# Nanobody mutations against dual specificity protein phosphatase 23, region by region

Target, dual specificity protein phosphatase 23: MPPVPPHNFSWVEPDLLAGMALPRLPAHYQYLYENGIRHLVTLTEHKPPYHDTCPGITFHRIRIQDFCPPSLEQIKTFLKIVEDATAKREGVAVHCLHGYGRTGTMLACYLVKSRRITGVDAIHEIRQLRHGSIETTEQEKAVIQFHHHIK

Starting nanobody, numbered sequentially from its first residue: QVQLQESGGGLVQPGGSLRLSCSASGSISGFLLLGWYRQALGKQRELVANIDSRGRTNYIDSVKGRFTISRDNAKNMVYLQMNSLKPEDTAVYFCNADLLLTGDDYKIEQYWGQGTQVTVSS

Predicted starting complex, target first:
């Protein structure tokens, strides 16, 4: 079965961190594995289809209700997963349903910490990298509040 | 359970336009992803364009600026406006839909139309 990129797949950090929409086919997981992804962070209310079909990818679940912001603890959990994976030179993909709201919020929080920029700048940057990222005011506030927390 | 039916294909001269329509037998507001694929003679079926439930669109490079996908949830219709048609666009065009189902895990049901022929020749 040929690998197929998941919808809305793109790298935020080349070979290390990507955002995407819900994976829908076994070929999506094959694409992730063949492109160096060893960790899948699922933000959706339910597990994605075929999530158990690629044993080489470690499945991490951080459930966030659609259109809601992540909690501070959820942000910290996500960043720990990414940091640990990066230390092993292993890629991480993070997804929600469409790859915009919840995914964009977590990716912006990654930029705040990794690039040492403000929440406002991280929101701007992620929206340039992944058009349409971060769908609600409460999600924007979560990024800004995370920056204030670690400042 | 949901049936998709394409229409609007035909023979057109290079530089011409066609509008493909896809009628769904049920509501499309719950579909995760709606799209158009095409298959030229002797080739594999390829994505042309898709549109998600947020209205975000994606196009392959060869059709960007010439083709526009849209959806009308009230009429359960998906459209592909094809402008500046080239002989290379000659193919059978298929409507596709991904329905997201909830159970213990998410499940995807894919639906395909029967296809409509588009022929671009002088």
């Amino acid at each position: 079965m040929p690998p197929v990129p998941p919808h809305n797949f793109s790298w935020v950090e080349p070979d290390l961190l990507a955002g995407m929409a819900l994976p829908r086919l076994p070929a999506h997981y094959q694409y992730l594995y063949e492109n160096g992804i060893r960790h899948l962070v699922t933000l959706t209310e339910h597990k994605p289809p075929y999530h158990d079909t690629c044993p080489g990818i470690t499945f991490h679940r951080i459930r966030i209700q659609d259109f809601c912001p992540p909690s501070l603890e959820q942000i910290k959990t996500f960043l720990k997963i990414v940091e640990d994976a990066t230390a092993k030179r292993e890629g991480v993909a993070v997804h929600c349903l469409h790859g915009y709201g919840r995914t964009g919020t977590m990716l912006a929080c990654y930029l705040v910490k990794s690039r040492r920029i403000t929440g406002v700048d991280a929101i701007h940057e992620i929206r340039q990298l992944r058009h349409g990222s971060i769908e609600t005011t409460e999600q924007e506030k979560a990024v800004i509040q995370f920056h204030h927390h670690i400042k | 359970q949901v049936q998709l039916q394409e229409s609007g294909g035909g023979l057109v001269q290079p530089g011409g336009s066609l509008r493909l329509s896809c009628s769904a037998s049920g509501s499309i507001s719950g579909f995760l992803l709606l799209g158009w694929y095409r298959q030229a003679l002797g080739k594999q079926r390829e994505l042309v364009a898709n549109i998600d439930s947020r209205g975000r669109t994606n196009y392959i490079d060869s059709v960007k600026g010439r083709f526009t996908i849209s959806r009308d949830n009230a009429k359960n219709m998906v459209y592909l406006q094809m402008n500046s048609l080239k002989p290379e666009d000659t193919a059978v065009y298929f409507c596709n839909a991904d329905l997201l189902l909830t159970g213990d895990d998410y499940k995807i049901e894919q639906y395909w139309g029967q296809g409509t022929q588009v022929t671009v020749s002088s």

Every structure here, and every verdict on whether a change helped or hurt binding, is a computed prediction that no experiment has checked.

## CDR1 and CDR2 around the target's H7

The first design carried L33->F in CDR1. In the starting nanobody, the reference at this point, L33 sat against the target's H7. The modelled interaction came out about as strong as before, so the reference stayed the same. F33 kept H7 and added A21, and the binder's N50 picked up a hydrogen bond to H7, but L32 lost its contacts with R24 and L97. Swapping one hydrophobic side chain for another probably left gains and losses near balance.

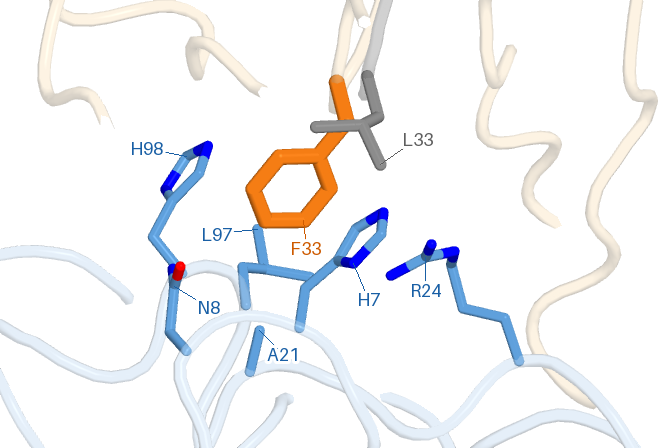
Close-up of L33->F, with the old side chain in gray, the new one in orange and target residues including H7, A21 and R24 in blue. Dashes in these pictures mark polar contacts in a single prediction; the text counts only contacts that most of the models share.

The next design combined S53->L and R56->S in CDR2 with G103->Y in CDR3. S53 had hydrogen-bonded to the target's H98, R56 had rested on Y100, and the backbone of G103 had hydrogen-bonded to H46. This design ranked far worse, and the reference was kept. The model settled on no reliable placement, so there are no new contacts to read, and the drop can't be pinned on any one of the mutations.

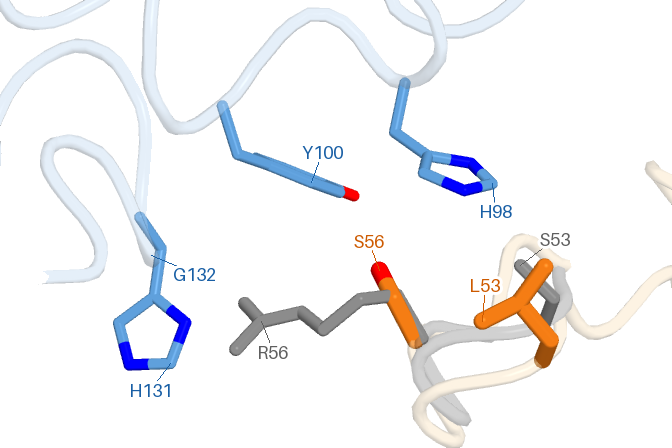
Close-up of R56->S and S53->L, with the variant laid onto the earlier design's pose, near the target's H98, Y100, H131 and G132.

N58->M, also in CDR2, was tried alone. N58 had made only slight contact with the target's H7. The design ranked better and became the new reference. M58 lay against P5 and H7, and around it L33 reached R24, D52 hydrogen-bonded to Y100, and the backbone of R56 hydrogen-bonded to H7. The S53 bond to H98 disappeared, as did R56's contact with Y100. A likely reason is that methionine's long, nonpolar side chain suits a proline-lined surface better than polar asparagine does.

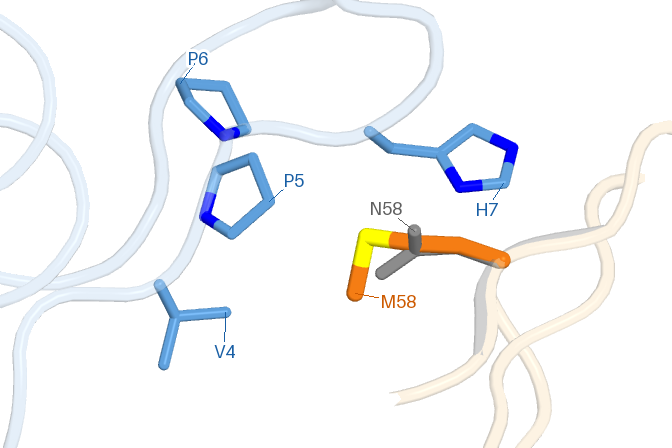
Close-up of N58->M, with the old binder laid onto the new pose, near the target's V4, P5, P6 and H7.

With M58 in place, a design brought together L33->K, R56->Y and L100->F. In the reference, L33 touched the target's H7 and R24. R56 bonded to H7 through its backbone and to the backbone of H131 through its side chain, and it also contacted and hydrogen-bonded to N8. L100, in CDR3, leaned on L97. The modelled interaction became far weaker, and the reference stood. Again there was no dependable pose. Placing a lysine near the target's R24 may have set like charges against each other, but the other mutations could be just as responsible.

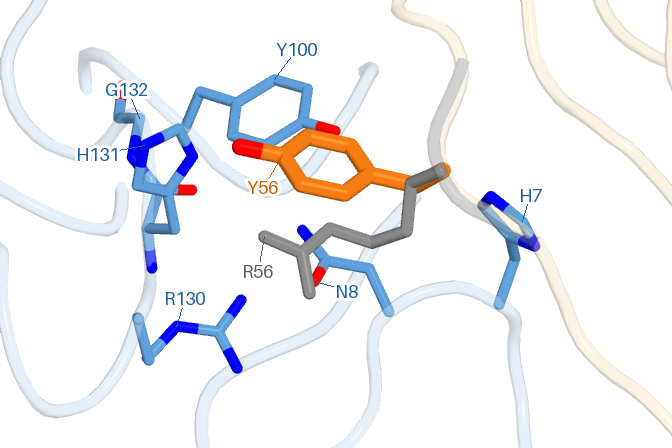
Close-up of R56->Y, with the variant laid onto the earlier design's pose, near the target's H7, N8, Y100 and H131.

Another design paired M58->N, which restored the starting residue, with D98->E in CDR3. M58 had covered P5 and H7, while D98 had formed a salt bridge with the target's R24. The pair ranked worse and was not carried forward. E98 kept the salt bridge, but N58 was back to grazing H7, and D52 lost its bond to Y100. The lost nonpolar contact at 58 is a plausible cause, in line with the single mutation there, though D98->E was not tested separately.

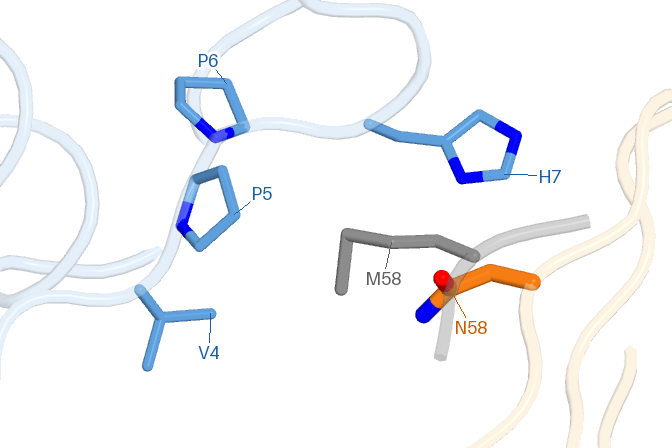
Close-up of M58->N, near the target's V4, P5, P6 and H7.

## The target's L97 and H98

L100->K changed one CDR3 residue, the leucine resting on the target's L97. On its own, this mutation sent the design far down the ranking, and the reference was unchanged. The binder shifted, K100 found no lasting partner, L33 came away from H7, and D52 ended up near the target's D66, which has the same charge. Lysine's charged end is probably a poor replacement for a leucine against another leucine.

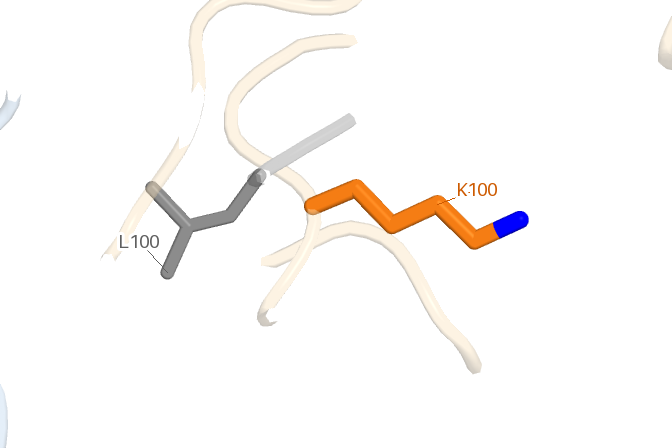
Close-up of L100->K, with the old binder laid onto the new pose and no target residue close enough to be drawn.

S53->N followed, at a CDR2 position where the reference's serine only brushed the target's H98. The modelled interaction got weaker, so S53 was retained. This happened even though N53 gained a hydrogen bond to H98 and R54 gained a salt bridge with D66. In exchange, L32 and L33 left R24, and D52 lost its bond to H7. The larger side chain may have cost more nearby than its new bond returned.

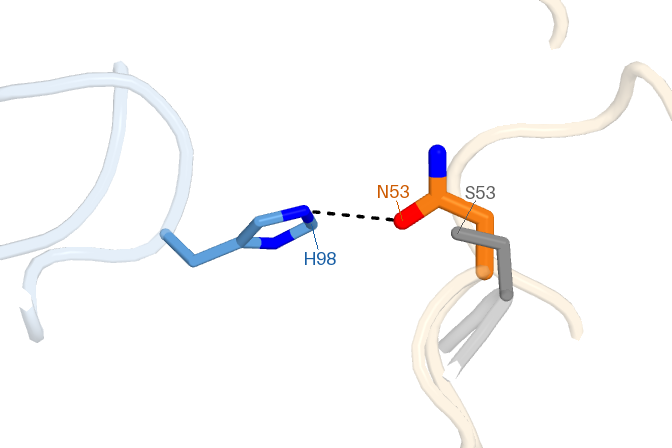
Close-up of S53->N, with the old binder laid onto the new pose, near the target's H98.

## CDR3 along the target's T44–P49 loop

Here L33->R was joined by Y106->W. L33 touched the target's H7 and R24. Y106, in CDR3, contacted L22, T44, H46 and P49, hydrogen-bonded to E45, and shared a backbone-to-backbone bond with K47. The design ranked lower than the reference, which remained in place. The binder had moved to a different pose: R33 formed a salt bridge with E13 but sat close to the like-charged R115, and W106 rested on E83, T86, Y110 and S114. With the whole pose changed, the contacts don't show which mutation mattered more.

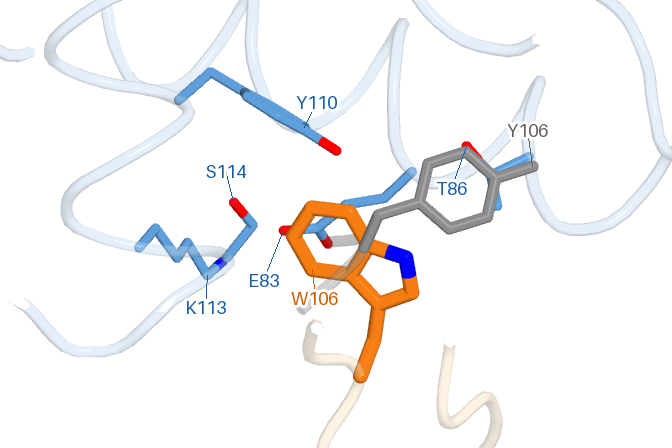
Close-up of Y106->W, with the old binder laid onto the new pose, near the target's E83, T86, Y110 and S114.

G103->H and Y106->Q were then tested together. The backbone of G103 bonded to the target's H46, and Y106 held the set of loop contacts just described. The result was a far worse rank, and neither mutation was kept. No trustworthy pose came out. Glutamine has no aromatic ring to rest on P49 and its neighbors, which may have contributed, but the change at 103 can't be excluded.

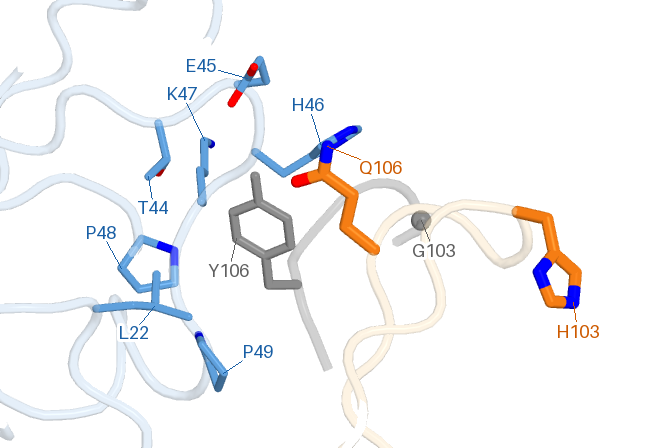
Close-up of Y106->Q and G103->H, with the variant laid onto the earlier design's pose, near the target's L22, E45, H46, K47 and P49.

## CDR1 and CDR3 around the target's R24

L32->I and D98->G came as a pair. L32, in CDR1, touched the target's R24 and L97, and D98 held its salt bridge with R24. This design fell far below the reference, which did not change. In a different pose, I32 only skimmed L97 and G98 had no stable contact. Glycine has no charge to offer R24, a likely part of the problem, although the isoleucine may have added to it.

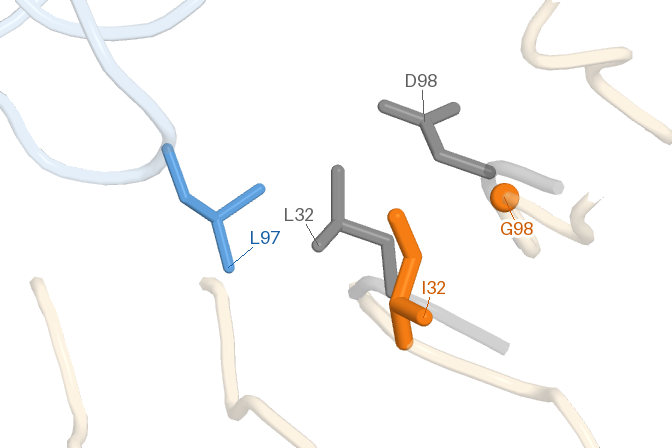
Close-up of L32->I and D98->G, with the old binder laid onto the new pose, near the target's L97.

The same region was changed again with L32->F and D98->E, along with R56->G in CDR2. The old residues were L32 on R24 and L97, D98 in its salt bridge with R24, and R56 with its bonds to H7, N8 and the backbone of H131. The modelled interaction got stronger, and all these mutations entered the reference. F32 reached L22, R24, L97 and H98. E98 kept the salt bridge and also lay against R24, while G56 made only light contact with H7 and Y100. The broad aromatic ring at 32 is a reasonable explanation, but the mutations were never separated.

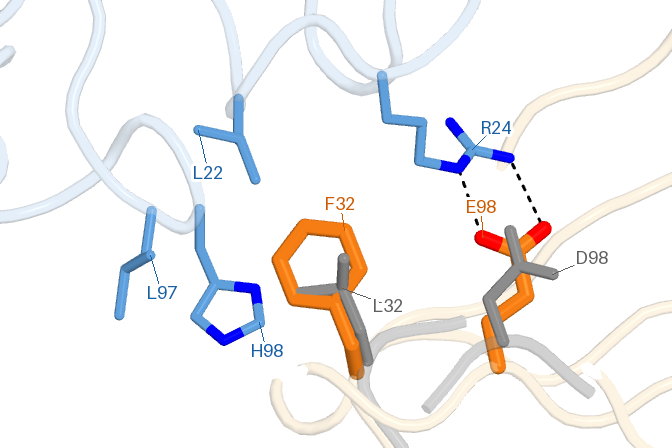
Close-up of L32->F and D98->E, near the target's L22, R24, L97 and H98.

## CDR2 beneath H7 and the end of CDR3

N50->T in CDR2 was combined with K107->R near the end of CDR3. N50 had lightly touched the target's H7 and R24, and K107 had grazed P49. The design ranked higher, and both mutations were carried forward. T50 hydrogen-bonded to H7, while R107 touched P49 no more than lysine had. Nearby, the side chain of Q44 bonded to the backbone of M1, and L47 and M58 both met V4. The new contacts favor N50->T as the source, but only by inference.

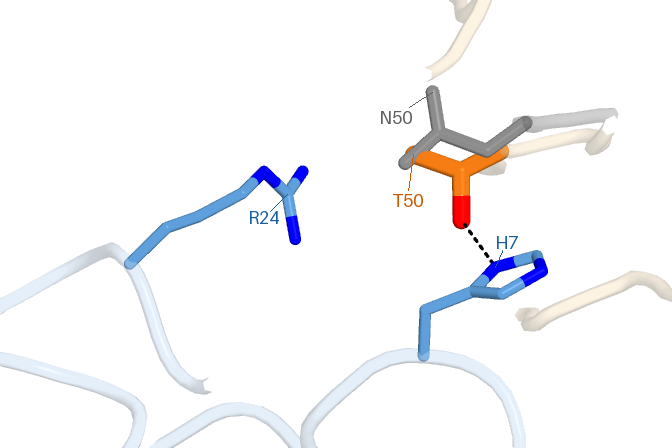
Close-up of N50->T, near the target's H7 and R24.

R107->A then removed that arginine, whose only contact was the faint one with the target's P49. The rank was essentially unchanged, and R107 stayed in the reference. A107 grazed P49 in much the same way. A long, charged side chain probably matters little where it has no real partner.

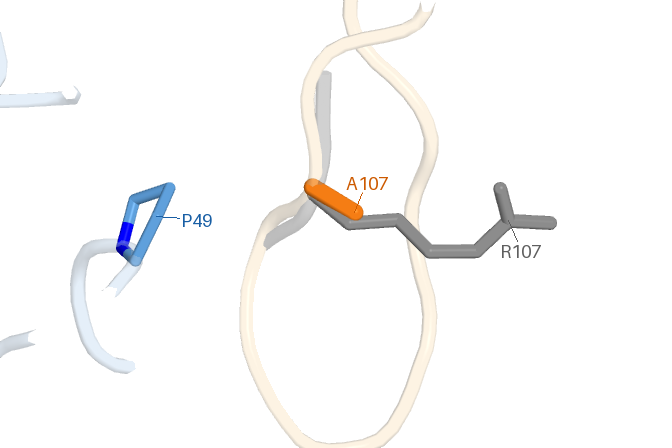
Close-up of R107->A, near the target's P49.

D104->N replaced a CDR3 aspartate that lightly touched the target's H46 and K47. The modelled interaction held steady, and D104 was kept. N104 still met H46 lightly but no longer K47. Losing the negative charge probably cost little because the contact was so slight.

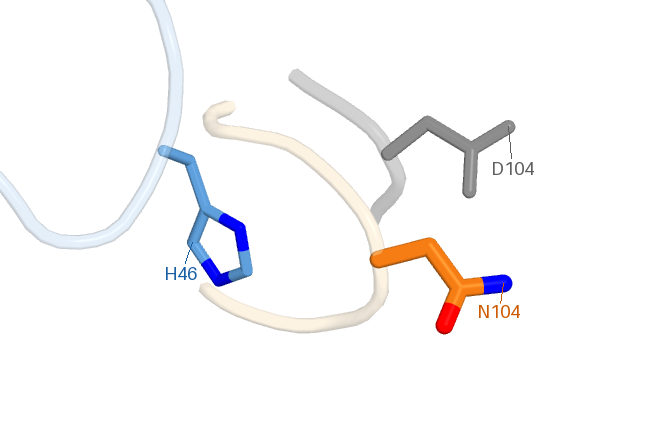
Close-up of D104->N, near the target's H46.

T102->S trimmed a CDR3 threonine that rested on the target's H46. This design also ranked about level, and the reference kept T102. S102 made a thinner contact with H46, probably because it lacks threonine's methyl group.

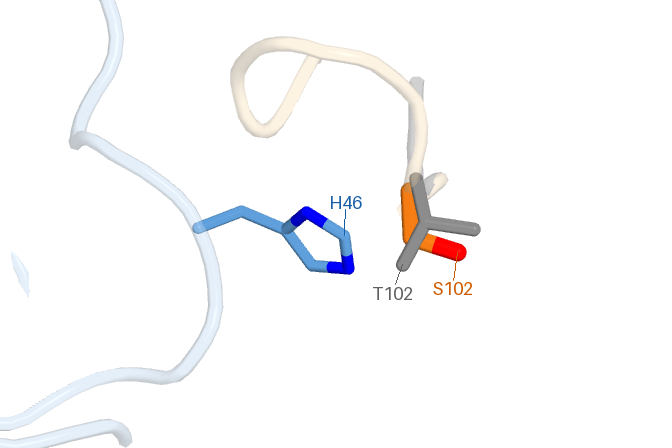
Close-up of T102->S, near the target's H46.

## CDR1, CDR2 and CDR3 together

F32->S, T57->A and Y106->F were combined. F32 touched the target's L22, L97 and H98, and T57 only grazed H7. Y106 had its earlier loop contacts plus L97. The design ranked worse, so none of the three was adopted. S32 barely met R24 and H98, and A57 changed little. F106 kept the backbone bond to K47 but lost the bond to E45 and the contact with L97. Phenylalanine lacks tyrosine's hydroxyl, which fits the lost E45 bond, but the shrunken residue at 32 may matter as much.

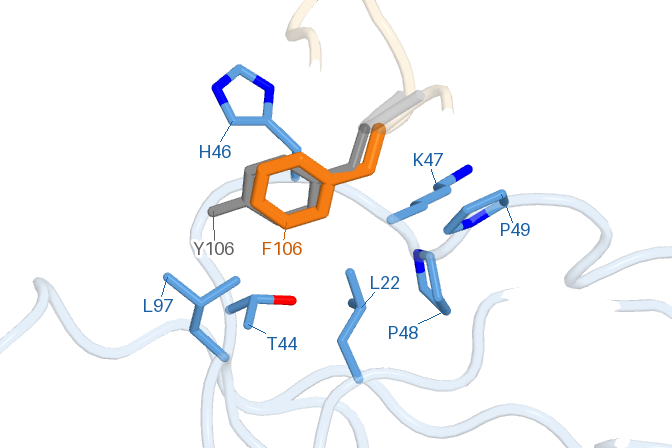
Close-up of Y106->F, near the target's L22, T44, H46, K47, P49 and L97.

## The assembled interface

The best design was therefore the reference carrying L32->F, N50->T, R56->G, N58->M, D98->E and K107->R. It ranked far better than the starting nanobody, with a confidently modelled interface.

Best design: QVQLQESGGGLVQPGGSLRLSCSASGSISGFFLLGWYRQALGKQRELVATIDSRGGTMYIDSVKGRFTISRDNAKNMVYLQMNSLKPEDTAVYFCNAELLLTGDDYRIEQYWGQGTQVTVSS

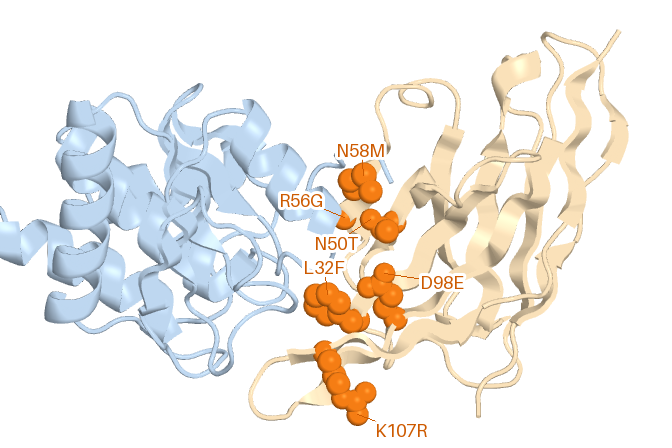
The whole final complex, with the target in pale blue, the binder in pale orange and the side chains that differ from the start as orange spheres.

## What this target wants from a binder

The predictions most clearly favor a long, nonpolar side chain at binder position 58, where methionine meets the target's V4, P5 and H7, and a leucine at 100 against L97. Both rest on mutations tested alone.

At 32 they favor a large hydrophobic residue, ideally aromatic, to cover L22, L97 and H98. At 33, leucine and phenylalanine did about equally well in the starting design, while lysine and arginine appeared only in designs that lost ground. Position 98 seems to need an acid to pair with R24, and either aspartate or glutamate can do so. Tyrosine looks best at 106, where it combines ring contacts with a bond to E45. The evidence at 32, 98 and 106 comes from combined mutations, so it is suggestive only.

Small residues are favored at 53, where asparagine alone ranked worse, and perhaps at 103, where glycine's backbone bonds to H46. Threonine at 50 is a promising partner for H7. Position 56 tolerated glycine in a better-ranked combination, so arginine's bonds there seem dispensable.

Positions 102, 104 and 107 have some freedom, since the small changes tried there hardly mattered. The main things to avoid are a positive charge at 100, and probably at 33, and giving up the nonpolar contacts at 58. A new hydrogen bond is no guarantee either: asparagine at 53 gained one and still ranked worse.